# Fitting an antibody to an acidic patch on a HEAT-repeat protein

The surface this antibody Fv covers is mostly helical, with a few loop residues. It is rich in glutamate and aspartate, interspersed with lysines, tyrosines and leucines, and belongs to a PBS lyase HEAT domain protein repeat-containing protein from Methanococcales.

Target sequence: MNYKKMFRLGNRSKLKALKEIYNKDVDEILELEILEDVFTLVRETKEKDLEDIIYEFQTFDPKNREIIALGIKIIGKVGEKYVEEVYNYIPFLIKSLDSEFEVIRYASAEALAKIPSKLTIYAYPKLIKNMDNKVYADALVSLIFKAENKEAILLELYKNFDSFYSLYVLKKIAEIDKNLVYDFIPLVLKHINKEEAKEFLRYLKGYDDKV

Starting antibody: VH: DVQLQESGPSLVKPSQTLSLTCSVTGDSRSSYRVSWIRKFPGNRLEYMGYVRYRGSTYYNPSLKSRISITRDTSKNQYYLDLNSVTTEDTATYYCANGGLDYWGQGTLVTVSA VL: DIVLTQSPATLSVTPGNSVSLSCRASQSVGYGLHWYQQKSHESPRLLIKFAFESLSGIPSRFSGSGSGTDFTLSINSVETEDFGMYFCQQSKSKVYTFGGGTKLEIK

In silico complex, binder last:
């Protein structure tokens, strides 16, 4: 299959190519020497085009966003195993968390979570501001795991401890190291009417270790 | 934990082909891509190219007409051939993994009449 | 090719003092700049990858900073085992290139 040729055709061909590439093993993807072409496609595809601007006329297929998201997923899949092959794309992934389109933001958060680079940690402020989304919460946990100095991230989480997944994230951090979360106990007590808060406190005291 | 080791002749005559072997042991993830780098007298380093596990290659354009990098995955060995050498190809030759975080010990190759 | 210019070419320092080594790229390499140490008769040793990411086992006195075209390797409180050559290398382009090196020597 000549994927570089397919990238020069219409959106249906681009998506077909990206789906086939995504389903390959990482080593096969790298042997195709296609990753720069995938990134170029992602970067050059507009999230909105002229049709989105006049979109009240209800005619069109949002394949552009799917192309971008799937290209980002390919980058994340390769980067999980071979960070050196994708590290130049990491700043673009962090910027893509600002997309107004959910499918692009979630693909970027998942990719950043998978890539074992400390550069990905700089995404944490953008992830924290909207932890009503489990994808962002899981990505934030992954970034905290990667960080050597977790203090800045934990402080930002403390300041923004009113999101839907705040207790979930805190529990995941405690599973890494209980010592990281003791300063949160006053905040958790403010939510003591929630079962998740009670479970968290029991976990810290060791009452739930075996449940 | 990967270990790489270069082997081959230390002296090659001008116009001949320089042929080196890189033997790789340890973590198989390190054999994904093997690079060749050389260091000239005077501390100048030059990236020569790589071969991936499945055989795709990249060569520095400055060497493209003279270089070949191949592998034998059954032996976990990677080979450098540099054709038509001159005294300017005298250097210490290294193999390294794709991330360049594991290097062989290097082998000095002198090109002399 | 992306040219990497290291300065100074030689840096003389008394152990215990701190130093900064410079690497400047002819065009932006983003964060794709890496630092190596090479002592006499040894292979290059990767210290810092992606401008600031220290490898496991590298002493904390080594740190990297910068992005784009201007990069710095800092060594706080130089120790006698730190003397040798230091190279930067970029990986923004497939044609990886190295700087000319900085020799760190005892004053």
């Amino acid at each position: 299959m000549n994927y570089k040729k397919m990238f020069r055709l219409g959106n249906r061909s681009k998506l077909k190519a990206l789906k086939e590439i995504y389903n390959k093993d990482v080593d096969e993807i790298l042997e195709l020497e296609i990753l720069e072409d995938v990134f170029t496609l992602v970067r050059e595809t507009k999230e909105k085009d002229l049709e989105d601007i006049i979109y009240e006329f209800q005619t069109f297929d949002p394949k552009n966003r799917e192309i971008i998201a799937l290209g980002i997923k390919i980058i994340g899949k390769v980067g999980e195993k071979y960070v050196e092959e994708v590290y130049n794309y990491i700043p673009f992934l962090i910027k893509s968390l600002d997309s107004e389109f959910e499918v692009i933001r979630y693909a970027s958060a998942e990719a950043l979570a998978k890539i074992p680079s400390k550069l990905t940690i700089y995404a944490y402020p953008k992830l924290i501001k909207n932890m009503d989304n489990k994808v962002y919460a899981d990505a934030l946990v992954s970034l905290i795991f990667k960080a050597e100095n977790k203090e800045a991230i934990l402080l930002e989480l403390y300041k923004n401890f009113d999101s839907f997944y705040s207790l979930y994230v805190l529990k995941k951090i405690a599973e890494i190291d209980k010592n990281l979360v003791y300063d949160f106990i006053p905040l958790v007590l403010k939510h003591i009417n929630k079962e998740e808060a009670k479970e968290f406190l029991r976990y810290l005291k060791g009452y739930d270790d075996k449940v | 934990d990967v270990q790489l080791q270069e082997s081959g002749p230390s002296l090659v005559k001008p116009s001949q082909t320089l042929s080196l072997t890189c033997s790789v042991t340890g973590d198989s993830r390190s054999s994904y891509r093997v690079s060749w780098i050389r260091k000239f007298p005077g501390n100048r380093l030059e990236y020569m190219g790589y071969v991936r596990y499945r055989g795709s290659t990249y060569y520095n354009p400055s060497l493209k007409s003279r270089i070949s990098i191949t592998r034998d995955t059954s032996k976990n060995q990677y080979y450098l051939d540099l054709n038509s050498v001159t005294t300017e190809d005298t250097a210490t030759y290294y193999c390294a993994n794709g991330g360049l975080d594991y290097w062989g010990q290097g082998t000095l190759v002198t090109v002399s009449a | 090719d992306i040219v990497l210019t290291q300065s100074p070419a030689t840096l003389s320092v008394t152990p215990g003092n701190s130093v900064s080594l410079s690497c400047r790229a002819s065009q932006s390499v983003g964060y794709g700049l890496h630092w190596y140490q090479q002592k006499s008769h040894e292979s290059p040793r990767l210290l810092i990858k992606f401008a600031f990411e220290s490898l496991s086992g590298i002493p904390s006195r080594f740190s990297g900073s910068g992005s784009g075209t201007d990069f710095t390797l800092s060594i706080n409180s130089v120790e006698t085992e730190d003397f040798g050559m230091y190279f930067c290398q970029q990986s923004k382009s497939k044609v990886y290139t190295f700087g000319g090196g900085t020799k760190l020597e005892i004053k």

All structures and outcomes here are computed predictions, not laboratory measurements. Antibody residues are marked heavy or light and numbered sequentially along each chain. Each step alters the parent sequence, the best design so far. The starting antibody has no reliable placement on the target, so its contacts cannot be assigned.

## 1. Light p.Glu53Arg and p.Ser54Asn

These changes reverse a charge in CDR-L2 and replace the neighbouring hydroxyl with an amide. The modelled interface deteriorates, and both are dropped. Placement remains uncertain, so no contacts explain the result.

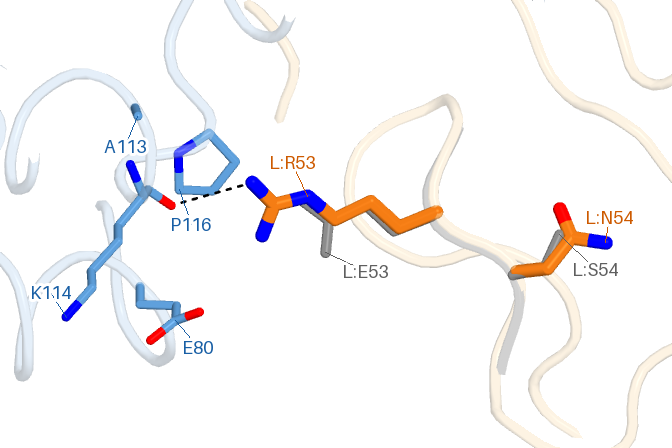
Light p.Glu53Arg and p.Ser54Asn with target Glu80, Ala113, Lys114 and Pro116, the old binder laid onto the new pose (old side chains gray, new orange, target blue). In every panel, a dashed line is a polar contact in that particular model; the discussion ignores those that don't recur across predictions.

## 2. Heavy p.Arg52Glu and light p.Phe50Leu

A positive charge in CDR-H2 turns negative, while CDR-L2 loses an aromatic ring. Against the starting parent, the modelled interface deteriorates. An extra carboxylate may suit this acidic surface poorly, but the pose is unresolved and the changes cannot be separated.

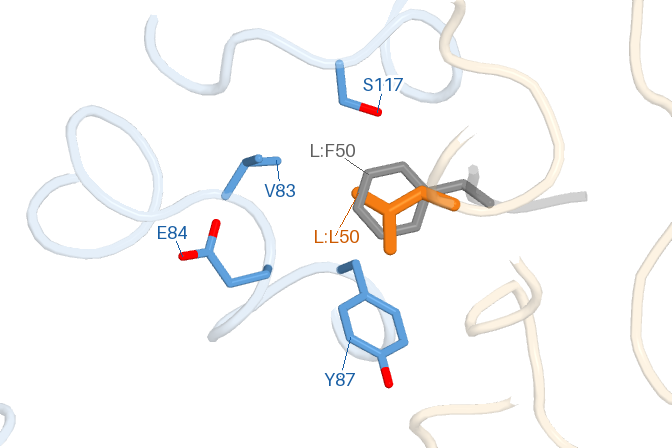
Light p.Phe50Leu with target Val83, Glu84, Tyr87 and Ser117.

## 3. Light p.Phe50Leu

The CDR-L2 change now comes alone. The modelled interface deteriorates, so light Phe50 stays. Leucine is also hydrophobic, which suggests that the ring's size or flat shape matters, though no dependable pose confirms this.

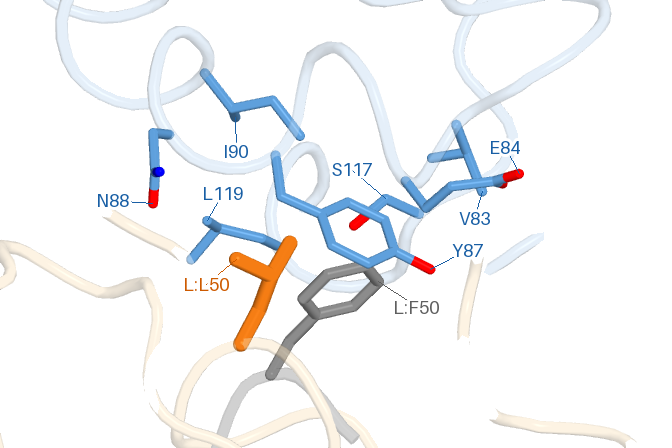
Light p.Phe50Leu with target Val83, Glu84, Tyr87, Asn88, Ile90, Ser117 and Leu119.

## 4. Light p.Ser54Asp and p.Ser91Gly

One serine, in CDR-L2, becomes acidic, and another, in CDR-L3, gives way to flexible glycine. The parent sequence is retained because the modelled interface deteriorates. Without a trustworthy pose, the cause is unknown.

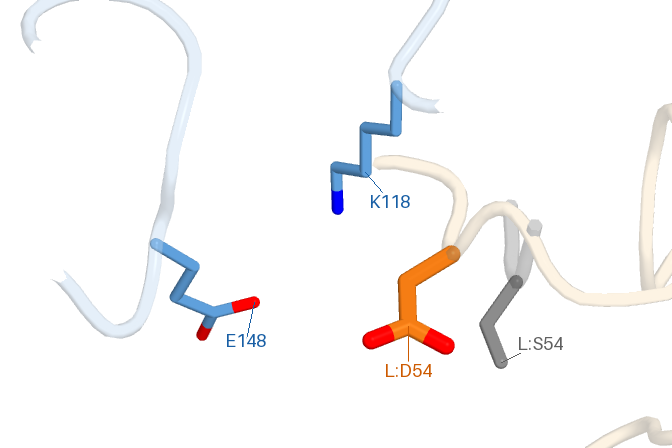
Light p.Ser54Asp with target Lys118 and Glu148.

## 5. Heavy p.Ser56Ala

This change removes a hydroxyl from CDR-H2. The modelled interface improves greatly, and the variant becomes the parent sequence.

The antibody now has a defined placement, with heavy Ala56 resting against target Glu31 and hydrogen bonding to it through the backbone. Serine has the same backbone, so the benefit may lie in a snugger fit or a better loop conformation without the hydroxyl.

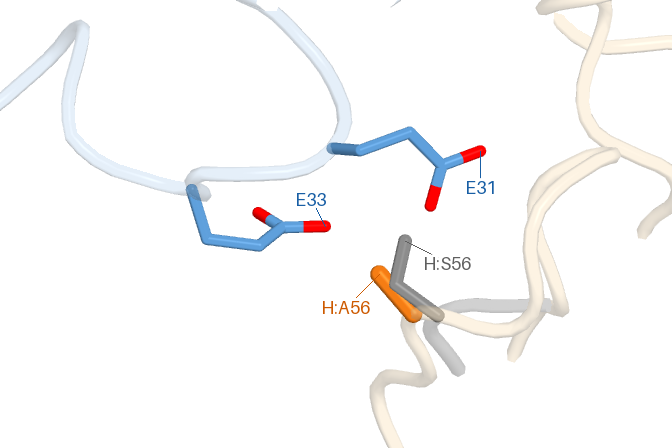
Heavy p.Ser56Ala with target Glu31 and Glu33.

## 6. Heavy p.Arg29Glu and p.Ser30Lys

In CDR-H1, heavy Arg29 only grazes target Tyr82, and heavy Ser30 has no lasting contact. With the pair replaced, the modelled interface improves, and both changes carry forward.

Heavy Glu29 lies against target Lys81 and forms a salt bridge, while heavy Lys30 finds no stable partner. Nearby, heavy Tyr32 gains contact with target Glu84 and hydrogen bonds to target Glu84 and Glu85. Charge matching at Lys81 plausibly helps, although neither change is tested alone.

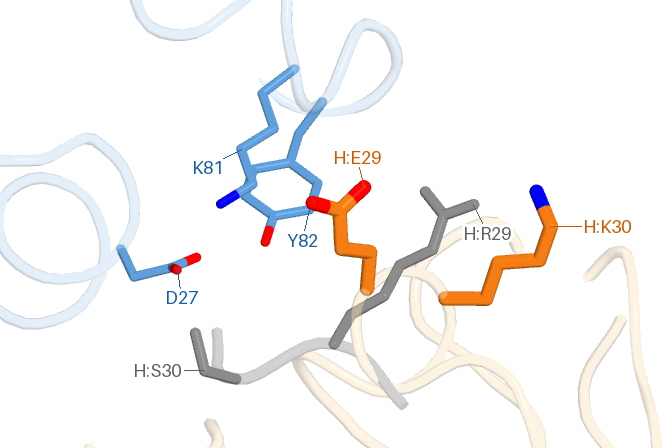
Heavy p.Arg29Glu and p.Ser30Lys with target Asp27, Lys81 and Tyr82.

## 7. Heavy p.Tyr50Leu

Heavy Tyr50, in CDR-H2, leans on target Glu33 and hydrogen bonds to it. Substituting leucine makes the modelled interface deteriorate sharply, and the change is discarded. The antibody loses its defined placement, probably because leucine offers the glutamate neither a hydroxyl nor a broad ring.

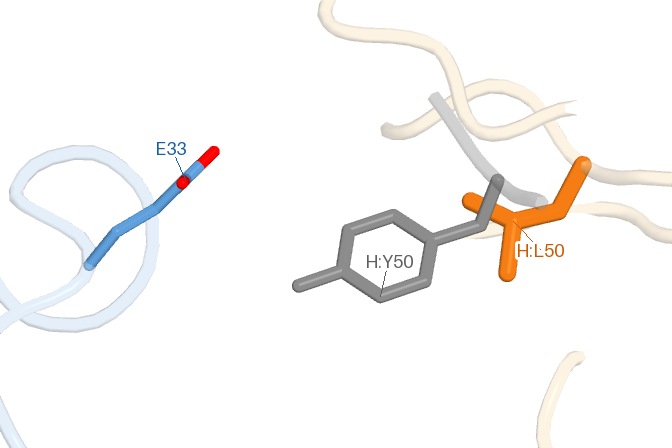
Heavy p.Tyr50Leu with target Glu33.

## 8. Heavy p.Glu29Pro and light p.Glu53Gln

Heavy Glu29 pairs with target Lys81. Light Glu53 touches target Tyr87 and Lys118, and hydrogen bonds to target Tyr87, Ser117 and the Lys118 backbone.

The modelled interface deteriorates severely, so both glutamates stay. No reliable pose remains. Proline cannot form the salt bridge and constrains the loop, while glutamine is a weaker hydrogen-bond acceptor than glutamate; either could be responsible.

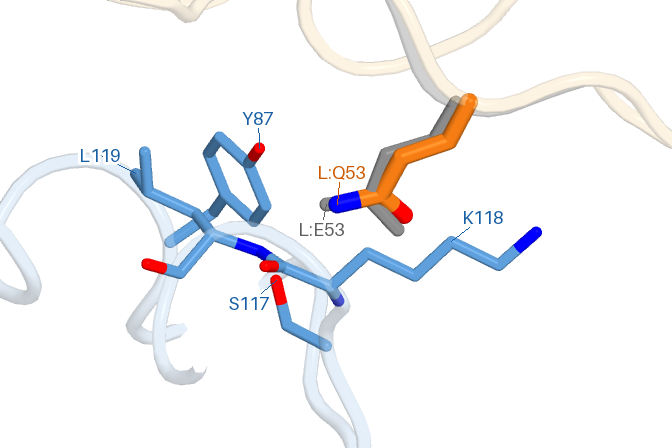
Light p.Glu53Gln, laid onto the earlier design's pose, with target Tyr87, Ser117, Lys118 and Leu119.

## 9. Heavy p.Glu29Leu and light p.Tyr31Leu

Leucines replace the partner of target Lys81 and a CDR-L1 tyrosine that lies against target Pro91 and Leu119. A large deterioration of the modelled interface follows, and neither is kept. Placement becomes uncertain, perhaps from the missing salt bridge, the missing ring or both.

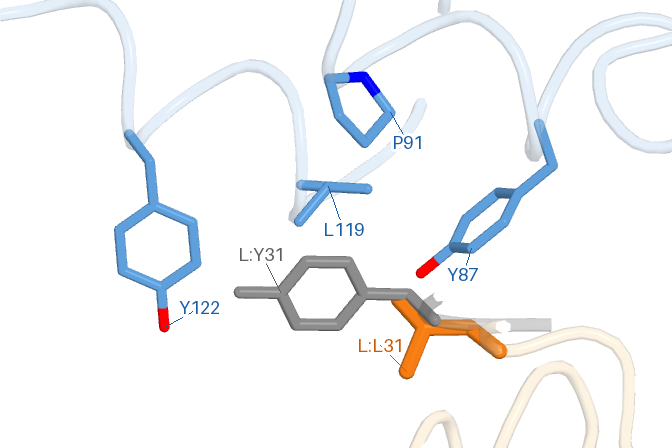
Light p.Tyr31Leu with target Tyr87, Pro91, Leu119 and Tyr122.

## 10. Heavy p.Arg54Asn and p.Gly98Lys

Heavy Arg54, in CDR-H2, forms a salt bridge with target Asp25 and meets target Glu31 through packing and a backbone hydrogen bond. Heavy Gly98, in CDR-H3, just brushes target Glu84.

Here the modelled interface deteriorates markedly, leaving the parent sequence unchanged. The variant cannot be placed with confidence. Asparagine lacks arginine's reach and charge, and lysine may be too bulky for the glycine's position.

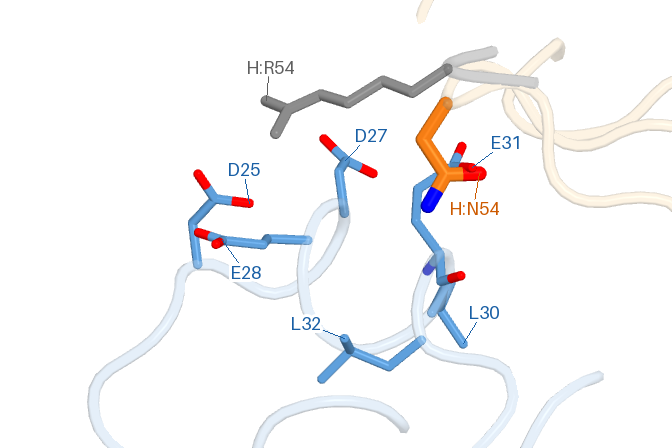
Heavy p.Arg54Asn, laid onto the earlier design's pose, with target Asp25, Asp27, Glu28, Leu30, Glu31 and Leu32.

## 11. Heavy p.Tyr53Arg and light p.Gly30Gln

Heavy Tyr53, in CDR-H2, hydrogen bonds to target Glu31 through its backbone. Light Gly30, in CDR-L1, makes no persistent contact. The modelled interface improves, giving a new parent sequence.

Heavy Arg53 preserves the backbone bond, and light Gln30 skims target Asn88 and Pro91. Light Tyr31 gains contact with target Tyr122, while light Glu53 loses its packing against target Tyr87. Added positive charge near the acidic residues may help, as may the light-chain adjustment.

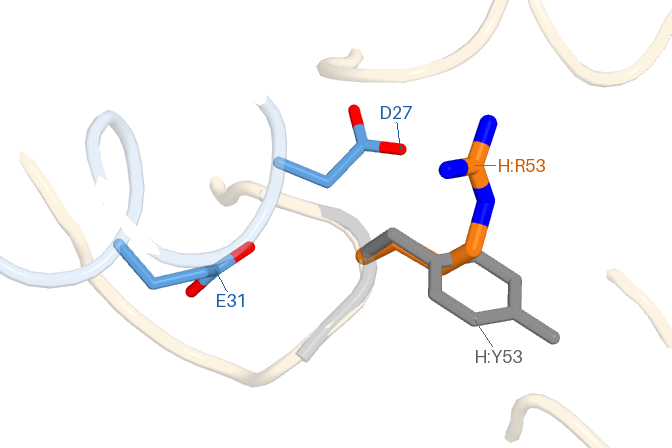
Heavy p.Tyr53Arg with target Asp27 and Glu31.

## 12. Heavy p.Tyr32Leu and p.Tyr50Phe

Heavy Tyr32 nestles among target Leu30, Tyr82, Glu84 and Glu85, hydrogen bonding to the glutamates. Heavy Tyr50 rests on and bonds to target Glu33.

Both tyrosines stay, as the modelled interface deteriorates steeply. The pose is no longer dependable. Each change removes a hydroxyl that serves a carboxylate, a likely cause, but the pairing leaves open whether phenylalanine alone would be tolerated.

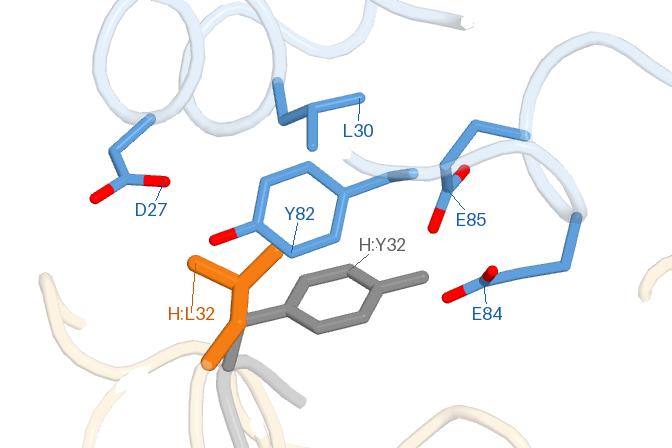
Heavy p.Tyr32Leu with target Asp27, Leu30, Tyr82, Glu84 and Glu85.

## 13. Light p.Tyr31Arg and p.Lys94Phe

Light Tyr31 now spans target Tyr87, Leu119 and Tyr122, and light Lys94, in CDR-L3, forms a salt bridge with target Glu33. The modelled interface deteriorates substantially, and the pair is dropped.

Light Arg31 retains only target Leu119, and light Phe94 has no lasting partner. A new salt bridge between heavy Arg53 and target Asp27 apparently cannot offset the lost aromatic packing and charge pair.

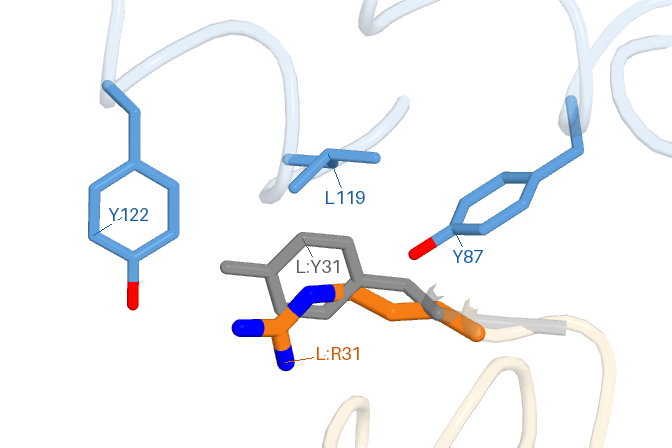
Light p.Tyr31Arg with target Tyr87, Leu119 and Tyr122.

## 14. Heavy p.Thr57Arg and light p.Lys92Tyr

Heavy Thr57, in CDR-H2, is in marginal contact with target Glu33. Light Lys92, in CDR-L3, hydrogen bonds to target Asn88 through its backbone. Together the changes improve the modelled interface, and both are kept.

Light Tyr92 makes the same backbone bond, and heavy Arg57 holds no consistent contact, so the contacts do not explain the gain.

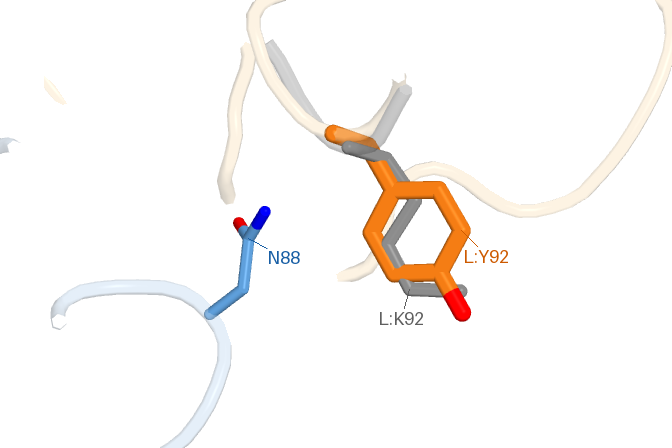
Light p.Lys92Tyr with target Asn88.

## The resulting design

The step 14 variant is the best overall, with a confidently modelled interface greatly improved over the start. It carries heavy p.Arg29Glu, p.Ser30Lys, p.Tyr53Arg, p.Ser56Ala and p.Thr57Arg, plus light p.Gly30Gln and p.Lys92Tyr.

Final antibody: VH: DVQLQESGPSLVKPSQTLSLTCSVTGDSEKSYRVSWIRKFPGNRLEYMGYVRRRGARYYNPSLKSRISITRDTSKNQYYLDLNSVTTEDTATYYCANGGLDYWGQGTLVTVSA VL: DIVLTQSPATLSVTPGNSVSLSCRASQSVQYGLHWYQQKSHESPRLLIKFAFESLSGIPSRFSGSGSGTDFTLSINSVETEDFGMYFCQQSYSKVYTFGGGTKLEIK

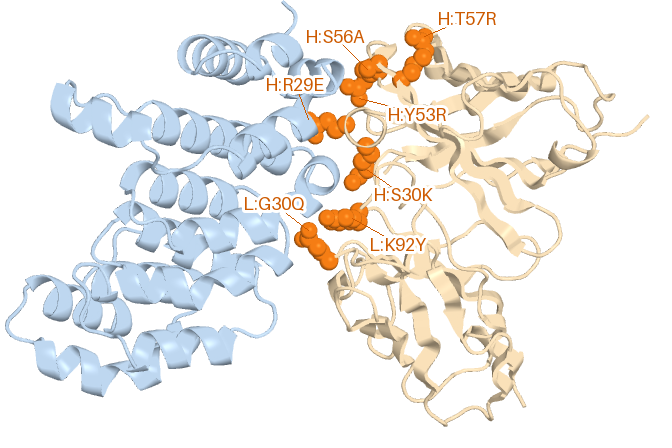
The whole final complex, with the target pale blue, the binder pale orange and side chains that differ from the start as orange spheres.

## What this target wants from a binder

The predictions favor positive charges and hydroxyls facing the acidic residues. Heavy Arg54 pairs with target Asp25, heavy Arg33 with target Glu85, heavy Arg52 with target Glu33 and Glu85, and light Lys94 with target Glu33. Heavy Tyr32 and Tyr50 supply rings and hydrogen bonds. The backbone of heavy residues 53 to 56 grips target Glu31, with alanine preferred to serine at 56.

Carboxylates appear suited to specific sites: heavy Glu29 beside target Lys81, and light Glu53 against target Tyr87, Ser117 and the backbone of Lys118 and Leu119. Aromatic light Tyr31, Phe50 and Phe52 cover the region around target Tyr87, Leu119 and Tyr122, while the backbone of light residues 91 and 92 holds target Asn88.

The predictions disfavor replacing interface aromatics with leucine or removing matched charges. That evidence is clearest for heavy Tyr50 and light Phe50, each changed alone; the other cautions rest on paired changes.